# Side-chain replacements in a nanobody directed at a Mobilicoccus DUF3263 protein

The starting design was a 125-residue nanobody (VHH) modelled against the DUF3263 domain-containing protein from Mobilicoccus. Every structure and every reported effect on binding came from computation, not experiment.

Target sequence: MRRPYRSPGLSDRDREVIEIERRWGPGPSATPMKLDEAQERLGLDARSYTLVVNSLIDDPSAHAADPETMASLRQIRDAHRERHRPN

Starting design: QVQLVESGGGSVQAGGSLRLSCAASGQTDSYYIFGWFRQAPGKEREGVAALDDLDGSKYYADSVKGRFTVSLDNAKNTVYLQMNSLKPEDTALYYCAAVQVGDDGDSNDYPDLYWGQGTQVTVSA

Computed backbone of the complex, before any changes:
């Protein structure tokens, strides 16, 4: 049985993850609250939540949905990667 | 692994104060972000305050700002929640939680939360 490809755009889970980041802010200080909410509301453990966030940072649909939140997350990730890129 | 043990809960009349303690033991030579949570019967767990051990930054829920203060005593590996001007709606089971700060260079790569067993706070009208 052939599985159809999903249309472009954000899933409901993706939208909820963006909303968690918007509500708490993209910085690290509220991380326990983000992780608790991700588990309780979405059933995402910390690793899965992190993977979704990183995927959304590179997703044009996420940036269209919440430009400010996604730009902040991208800036934090890019600045962090630059500091920890030893080669 | 870190273990967390809360203490300092009890009964107090409205307007009173309590100080909760969260003693950390085990792998305490790492940096953590600590969180205080509370849960009243029949309600969802609510984040109340957080403290990032690395840079000292703090978070407070709007419902407790100006009344609650989170702090850390590094010598005792103990996080405190000072609760002033207590209200009956602060009645809940209070939990301490911690997540280890990642040192691998990925700002979004956190392990799961560690939880204490909770301490009861009851505020009478």
């Amino acid at each position: 049985m052939r599985r159809p490809y999903r249309s472009p755009g954000l899933s409901d889970r993706d939208r909820e993850v963006i909303e968690i980041e918007r509500r708490w802010g993209p910085g690290p200080s509220a991380t326990p609250m983000k992780l608790d909410e991700a588990q309780e509301r979405l059933g995402l453990d910390a690793r899965s939540y992190t993977l979704v966030v990183n995927s959304l940072i590179d997703d044009p649909s996420a940036h269209a949905a919440d430009p400010e939140t996604m730009a902040s997350l991208r800036q934090i990730r890019d600045a962090h990667r630059e500091r920890h890129r030893p080669n | 692994q870190v273990q967390l043990v809360e203490s300092g809960g009890g009964s107090v009349q409205a307007g009173g104060s309590l100080r909760l303690s969260c003693a950390a033991s085990g792998q305490t030579d790492s940096y953590y972000i600590f969180g205080w949570f509370r849960q009243a019967p029949g309600k969802e767990r609510e984040g109340v305050a957080a403290l990032d051990d690395l840079d000292g930054s703090k978070y407070y829920a709007d419902s407790v700002k100006g009344r609650f203060t989170v702090s850390l005593d590094n010598a005792k590996n103990t996080v405190y929640l000072q609760m002033n001007s207590l209200k009956p709606e602060d009645t809940a089971l209070y939990y301490c939680a911690a997540v280890q700060v990642g040192d691998d260079g990925d700002s979004n790569d956190y392990p799961d939360l560690y939880w204490g067993q909770g301490t009861q706070v009851t505020v009478s009208a």

Residues are numbered sequentially along each chain, not by an antibody scheme. The nanobody sat mainly against the target helix bearing P32, M33, L35 and D36. Binder framework residues F37 and W115 packed there, as did I33 (CDR1), A50 (CDR2), V99 and L113 (both CDR3). Framework R45 formed salt bridges with target D36 and E40, binder Y59 lay against target W24, and binder D112 hydrogen-bonded to the backbone of target A46.

Each variant was built from, and compared with, the best design so far. Replacements were carried forward only where stated.

## 1. K58->T/N108->D/P111->L

The K58->T/N108->D/P111->L variant was predicted to bind much more strongly than the starting design. In CDR3, D108 formed a salt bridge with target R81, whereas asparagine had only grazed target T50. L111 packed on target L35, whereas proline had just reached target A46. T58 in CDR2 made little contact.

Binder A50 and V99 also gained packing on target P32 and T31, respectively, while binder D112 lost its backbone hydrogen bond. Charge pairing and added hydrophobic contact plausibly helped, although their shares could not be separated. All three replacements were carried forward.

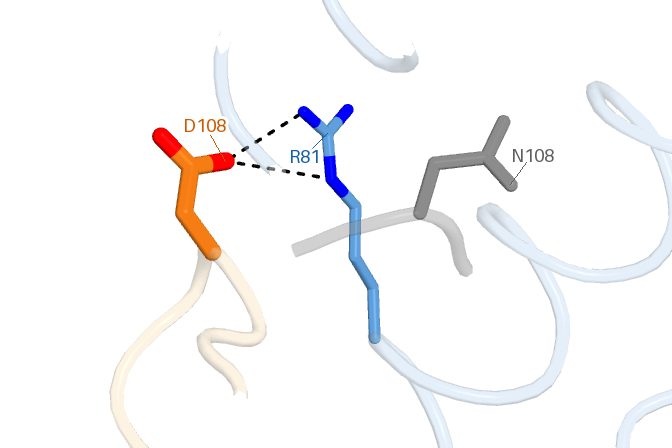
Binder N108->D beside target R81, with the old side chain gray, the new one orange and target residues blue. Throughout, dashed lines are the polar contacts of just the one model drawn; the text follows the consensus of the predictions, so the two can differ.

## 2. G105->E/D112->Q

With G105->E/D112->Q in CDR3, the binder ended up with far worse predicted binding. G105 had made a backbone-to-backbone hydrogen bond with target H84, and glutamate instead paired with target R85. Neutral Q112 lost the salt bridge that aspartate had made with target R47. Glycine allows unusual backbone angles, so its removal may have disturbed the loop.

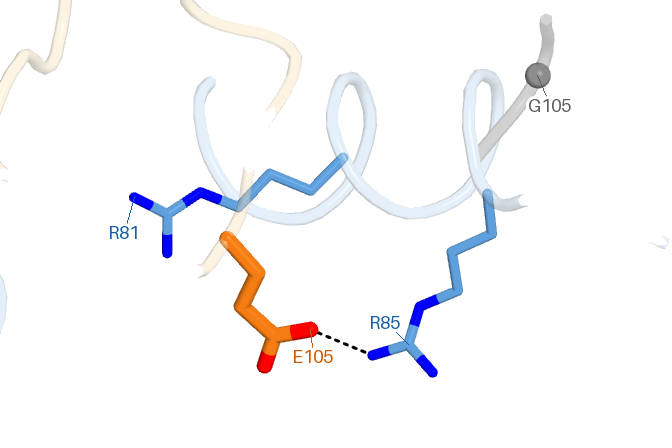
Binder G105->E with target R81 and R85.

## 3. S57->F/Y110->G

After S57->F/Y110->G, the computed affinity was much lower. Y110 in CDR3 had packed on target R47, which glycine hardly reached. In CDR2, F57 remained as marginal to target S29 as serine had been. Removing a ring that can lie along an arginine side chain was the likelier cost.

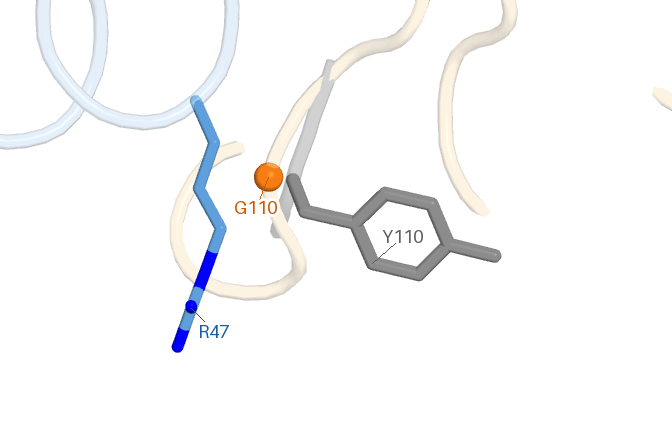
Binder Y110->G with target R47.

## 4. D52->K/V101->L/G105->W

When D52->K/V101->L/G105->W was made, the expected binding was far poorer. W105 packed on target V53, L73, I76 and R77 and made a backbone hydrogen bond to target N54, replacing glycine's bond to target H84. K52 (CDR2) stayed peripheral, L101 (CDR3) lost a faint contact with target H80, and binder D108 parted from target R81. The new hydrophobic contacts may have come at the price of displacing CDR3.

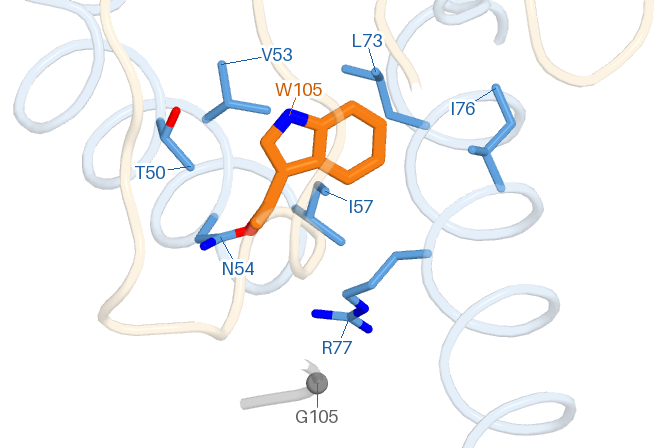
Binder G105->W with target residues including V53, N54, L73, I76 and R77.

## 5. Y59->R/D112->S

Following Y59->R/D112->S, predicted affinity roughly held. Y59 in CDR2 had packed on target W24 and M33. Arginine kept the W24 contact, reached target S29 and A30, and hydrogen-bonded to the backbone of target R23 and W24. The salt bridges from binder positions 112 and 108 both disappeared. Either the new contacts compensated or those bridges contributed little.

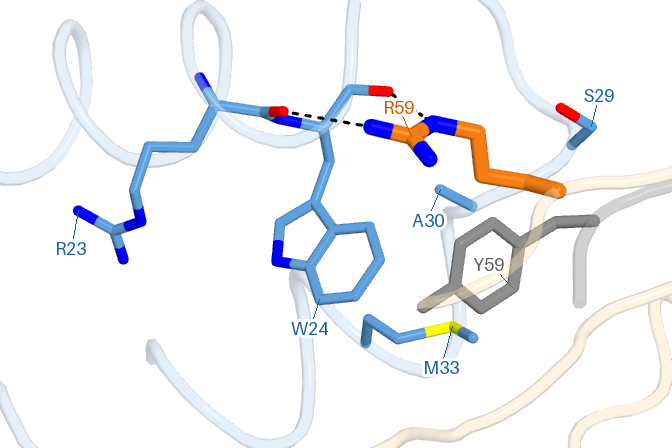
Binder Y59->R with target R23, W24, S29, A30 and M33.

## 6. A50->W/Y110->Q

Introducing A50->W/Y110->Q greatly decreased the predicted affinity, and the binder could not be placed reliably. A50 in CDR2 had fitted against target P32 and M33, where tryptophan probably lacked room. Glutamine also removed the ring that had rested on target R47.

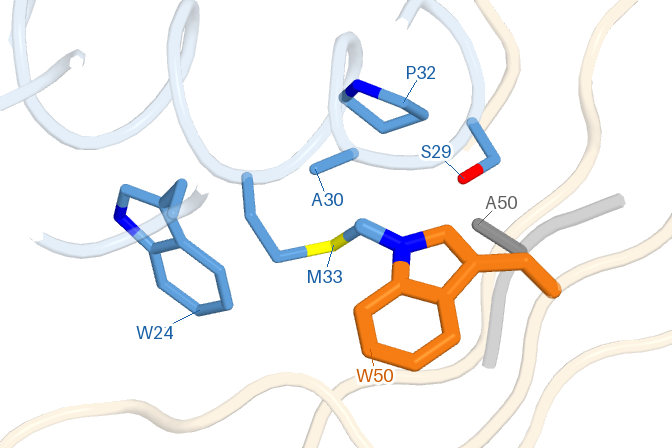
Binder A50->W with target W24, S29, A30, P32 and M33.

## 7. L54->D/D104->K

The L54->D/D104->K variant was modelled to bind about as strongly as the best design so far. D54 in CDR2 turned a glancing contact with target R83 into a salt bridge. K104 in CDR3 lost aspartate's slight contact with target H84, and binder D108 separated from target R81. One ion pair may simply have offset another.

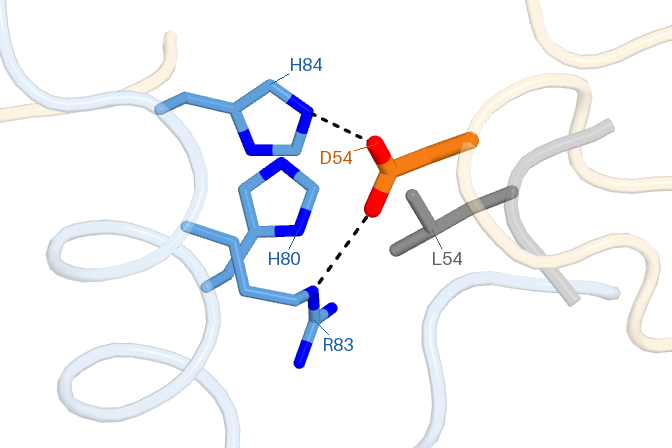
Binder L54->D with target H80, R83 and H84.

## 8. G35->A/Y59->F/L113->P

With G35->A/Y59->F/L113->P, the binder was predicted to bind about as well as before. A35 in CDR1 packed on target P32 and M33, whereas glycine had only skimmed P32. F59 kept the contact with target W24, suggesting that tyrosine's hydroxyl was dispensable. P113 in CDR3 largely gave up leucine's packing on target L35. Neighboring contacts were both gained and lost, including loss of the salt bridge to target R81, with no evident net effect.

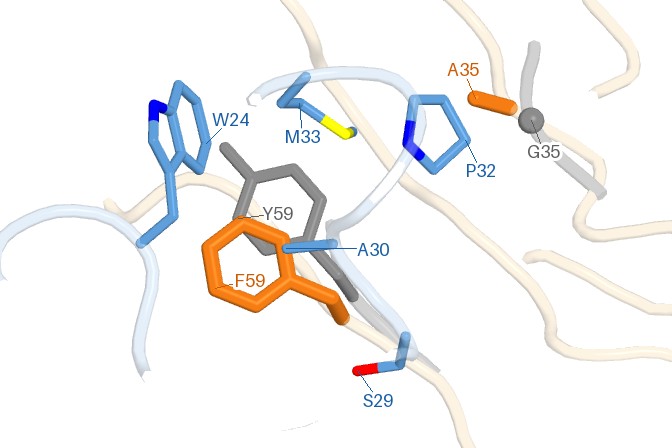
Binder Y59->F and G35->A with target W24, S29, A30, P32 and M33.

## 9. T58->Y/L111->Q

After T58->Y/L111->Q, the predicted affinity was lower. Y58, like threonine, only brushed target S29. Polar Q111 failed to reproduce leucine's packing on target L35, consistent with a preference for a hydrophobic partner there. Binder D112 also moved near the like-charged target D45, and binder D108 lost its salt bridge.

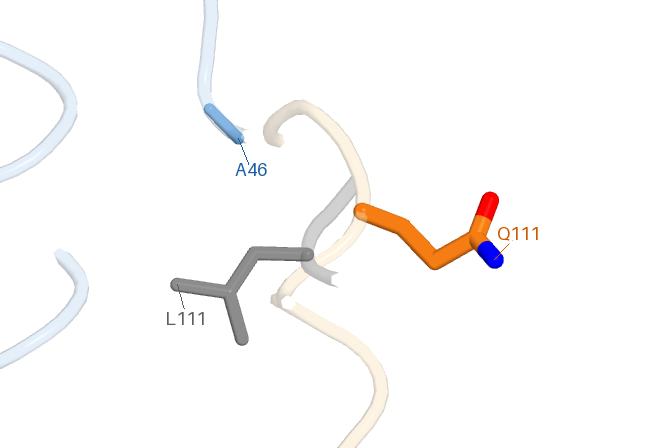
Binder L111->Q with target A46.

## 10. G35->L/G105->A

Once G35->L/G105->A was made, expected binding was much poorer, and no dependable binding orientation emerged. Binder position 35 lay close to target P32, so leucine may have overfilled a space that had accepted alanine. The simultaneous loss of G105, the backbone partner of target H84, may have contributed.

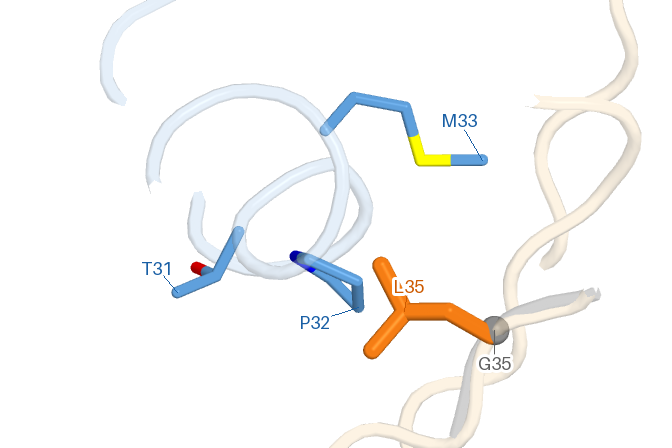
Binder G35->L, laid onto the earlier pose, with target T31, P32 and M33.

## 11. S57->R/L111->P/D112->H

As a result of S57->R/L111->P/D112->H, computed affinity decreased. R57 stayed at the margin near target S29. The restored P111 still packed on target L35 and added target T50, but H112 lost the salt bridge to target R47, and binder A50 lost its packing on target P32. Since serine at 112 had been tolerated, the missing bridge was not a sufficient explanation.

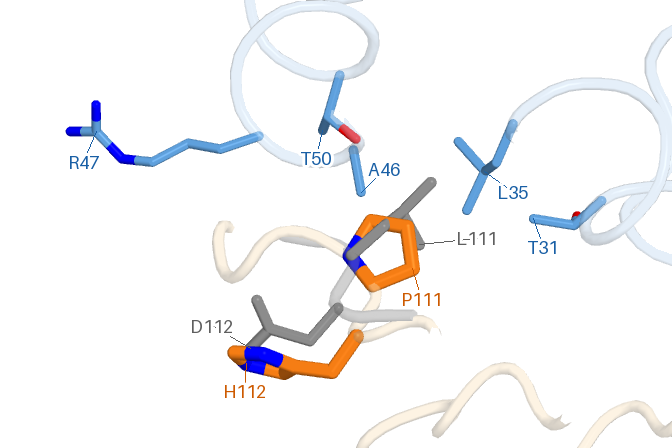
Binder L111->P and D112->H with target T31, L35, A46, R47 and T50.

## 12. F34->L/G35->F/D109->E

Introducing F34->L/G35->F/D109->E sharply decreased the modelled affinity and shifted the binder on the target. In CDR1, L34 lost a faint contact with target P32, while F35 packed on target S29, T31 and P32. Binder I33 lost its packing on target P28 and P32, as did binder F37 on target D36. In CDR3, E109 lay against target T50 instead of hydrogen-bonding to target H80. The ring at 35 plausibly wedged the original interface apart.

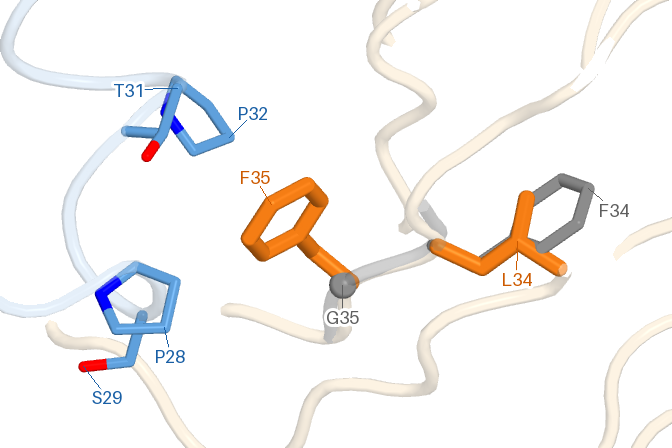
Binder G35->F and F34->L with target P28, S29, T31 and P32.

## 13. Y31->D/G105->A/L111->F

The Y31->D/G105->A/L111->F variant was predicted to bind less strongly than the best design so far. Position 31 in CDR1 was peripheral with either residue. A105 lost the backbone hydrogen bond to target H84, and F111 packed on target T50 instead of L35. Hydrophobicity at 111 may therefore be insufficient without the appropriate shape.

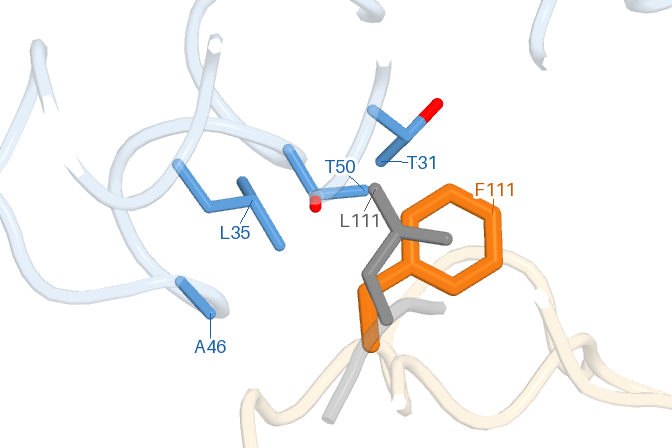
Binder L111->F with target T31, L35, A46 and T50.

## 14. L54->D/V101->H/D106->V

With L54->D/V101->H/D106->V, the binder ended up with worse predicted binding. This time D54 formed no salt bridge, and H101 lost valine's slight contact with target H80. V106 in CDR3 packed on target R77, whereas aspartate had had no stable partner. That gain apparently did not cover the losses, which included binder A50 against target P32 and binder D108 against target R81.

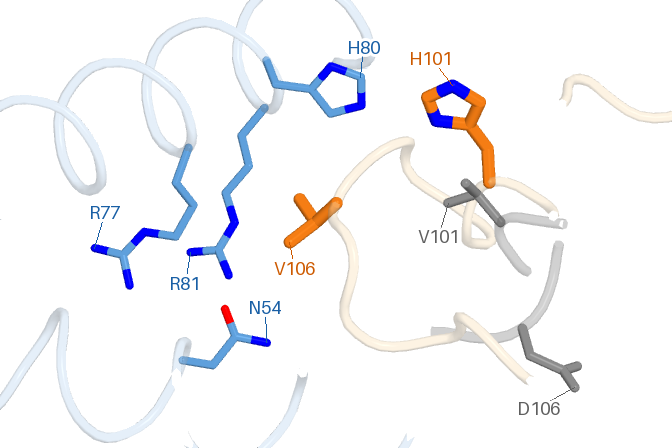
Binder D106->V and V101->H with target N54, R77, H80 and R81.

## 15. D104->L/D106->L/Y110->R

After D104->L/D106->L/Y110->R, the expected affinity was lower. None of the new CDR3 side chains held a contact with the target. The packing of Y110 on target R47 was lost, as was the salt bridge of binder D108. Removing two acids and adding an arginine probably suited this arginine-rich target surface poorly.

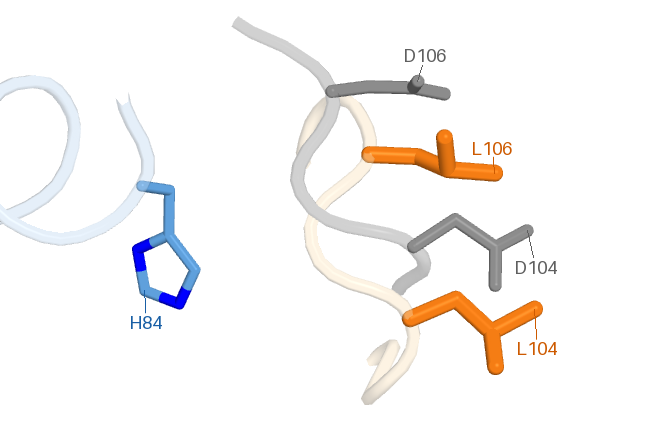
Binder D106->L and D104->L with target H84.

## 16. I33->R/V99->F/V101->L

When I33->R/V99->F/V101->L was made, predicted binding was far poorer, and the binder's placement became uncertain. I33 had packed on target P28, S29 and P32, and V99 on target T31, P32 and L35, whereas V101 had been marginal. A long charged chain and a large ring were probably difficult to accommodate around target P32.

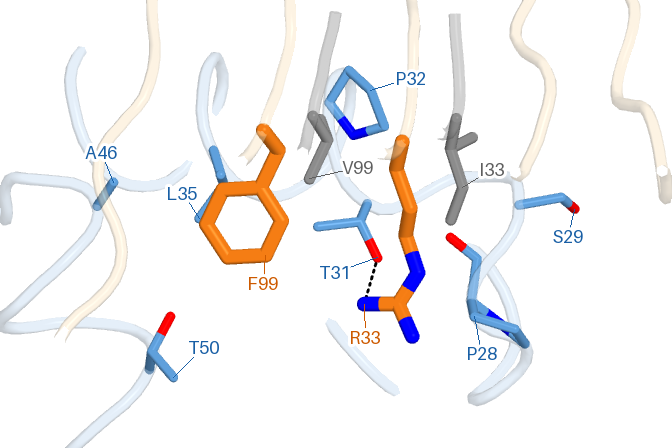
Binder I33->R and V99->F with target residues including P28, T31, P32 and L35.

## 17. Y31->R/G35->T

As a result of Y31->R/G35->T, computed affinity fell steeply. R31, like tyrosine, scarcely reached target P28. T35 packed on target P32 and M33, while binder A50 lost its contact with P32. Alanine at 35 had done the same without a net penalty, so the contacts did not explain the drop. Threonine's branched, polar side chain may have fitted poorly.

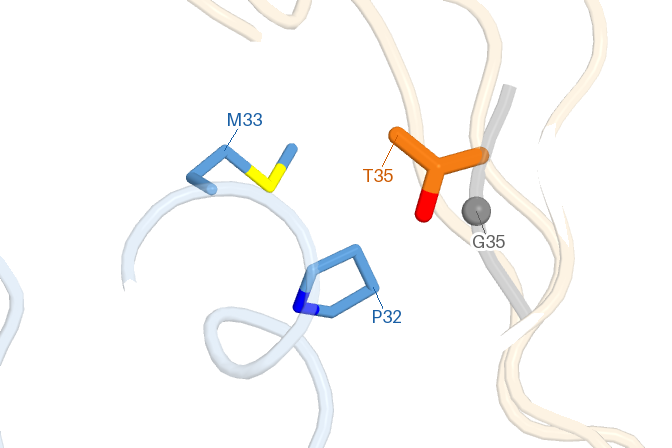
Binder G35->T with target P32 and M33.

## 18. L54->D/V99->I/D108->N

Introducing L54->D/V99->I/D108->N decreased the predicted affinity. D54 found no partner, and I99 kept valine's contacts with target T31, P32 and L35. N108 exchanged the salt bridge with target R81 for a hydrogen bond to target H80, but binder D106 took over the pairing with R81, and binder Y110 gained contacts with target T31. These exchanges did not clearly account for the decline.

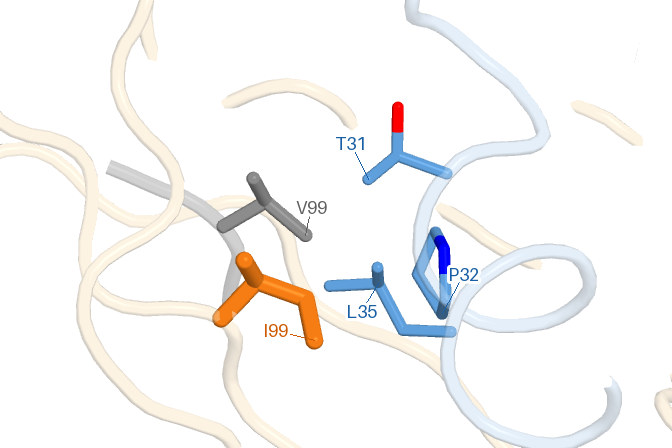
Binder V99->I with target T31, P32 and L35.

## 19. D103->Y/S107->G

The D103->Y/S107->G variant was predicted to bind more strongly than the best design so far. Y103 in CDR3 packed on target H84, whereas aspartate had made no lasting contact. G107, much like serine, only skirted target H80, R81 and H84. Ring-to-ring packing offered a plausible explanation, although glycine may also have relaxed the loop. Both replacements were kept.

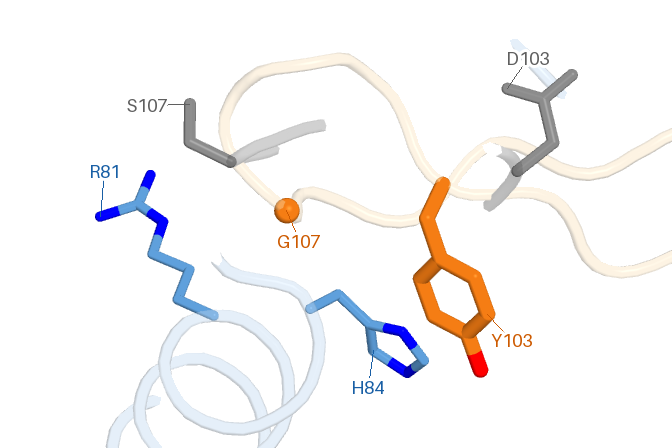
Binder S107->G and D103->Y with target R81 and H84.

## The best design and the target's preferences

The best design overall carried K58->T/D103->Y/S107->G/N108->D/P111->L. Its interface was modelled with confidence, and its predicted binding was far stronger than that of the starting design.

Final design: QVQLVESGGGSVQAGGSLRLSCAASGQTDSYYIFGWFRQAPGKEREGVAALDDLDGSTYYADSVKGRFTVSLDNAKNTVYLQMNSLKPEDTALYYCAAVQVGYDGDGDDYLDLYWGQGTQVTVSA

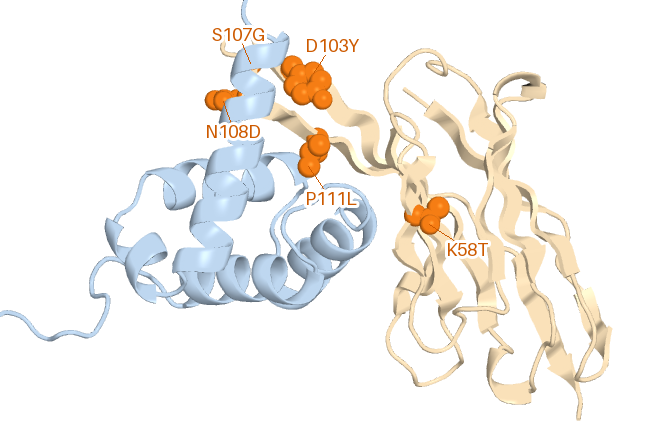
The whole final complex, with the target pale blue, the binder pale orange and side chains that differ from the start as orange spheres.

Because replacements were always combined, the preferences at single positions remain inferences. The predictions favored a close, largely nonpolar fit around target P32, M33 and L35, supplied by binder I33, F37, A50, V99, L111 and L113. Beside it, binder R45 paired with target D36 and E40, and binder W115 packed on D36. Binder position 59 covered target W24 with tyrosine, phenylalanine or arginine.

In CDR3, the predictions favored aromatic rings at 103 and 110, against target H84 and R47, with glycine retained at 105. Binder D109 hydrogen-bonded to target H80, and D108 and D112 complemented target R81 and R47, although each salt bridge could be lost without a net penalty.

The predictions argued against anything larger than alanine at binder position 35, bulk at 50, large or charged residues at 33 and 99, and replacement of G105, Y110 or L111. Added contacts were generally not favored when they displaced the existing fit.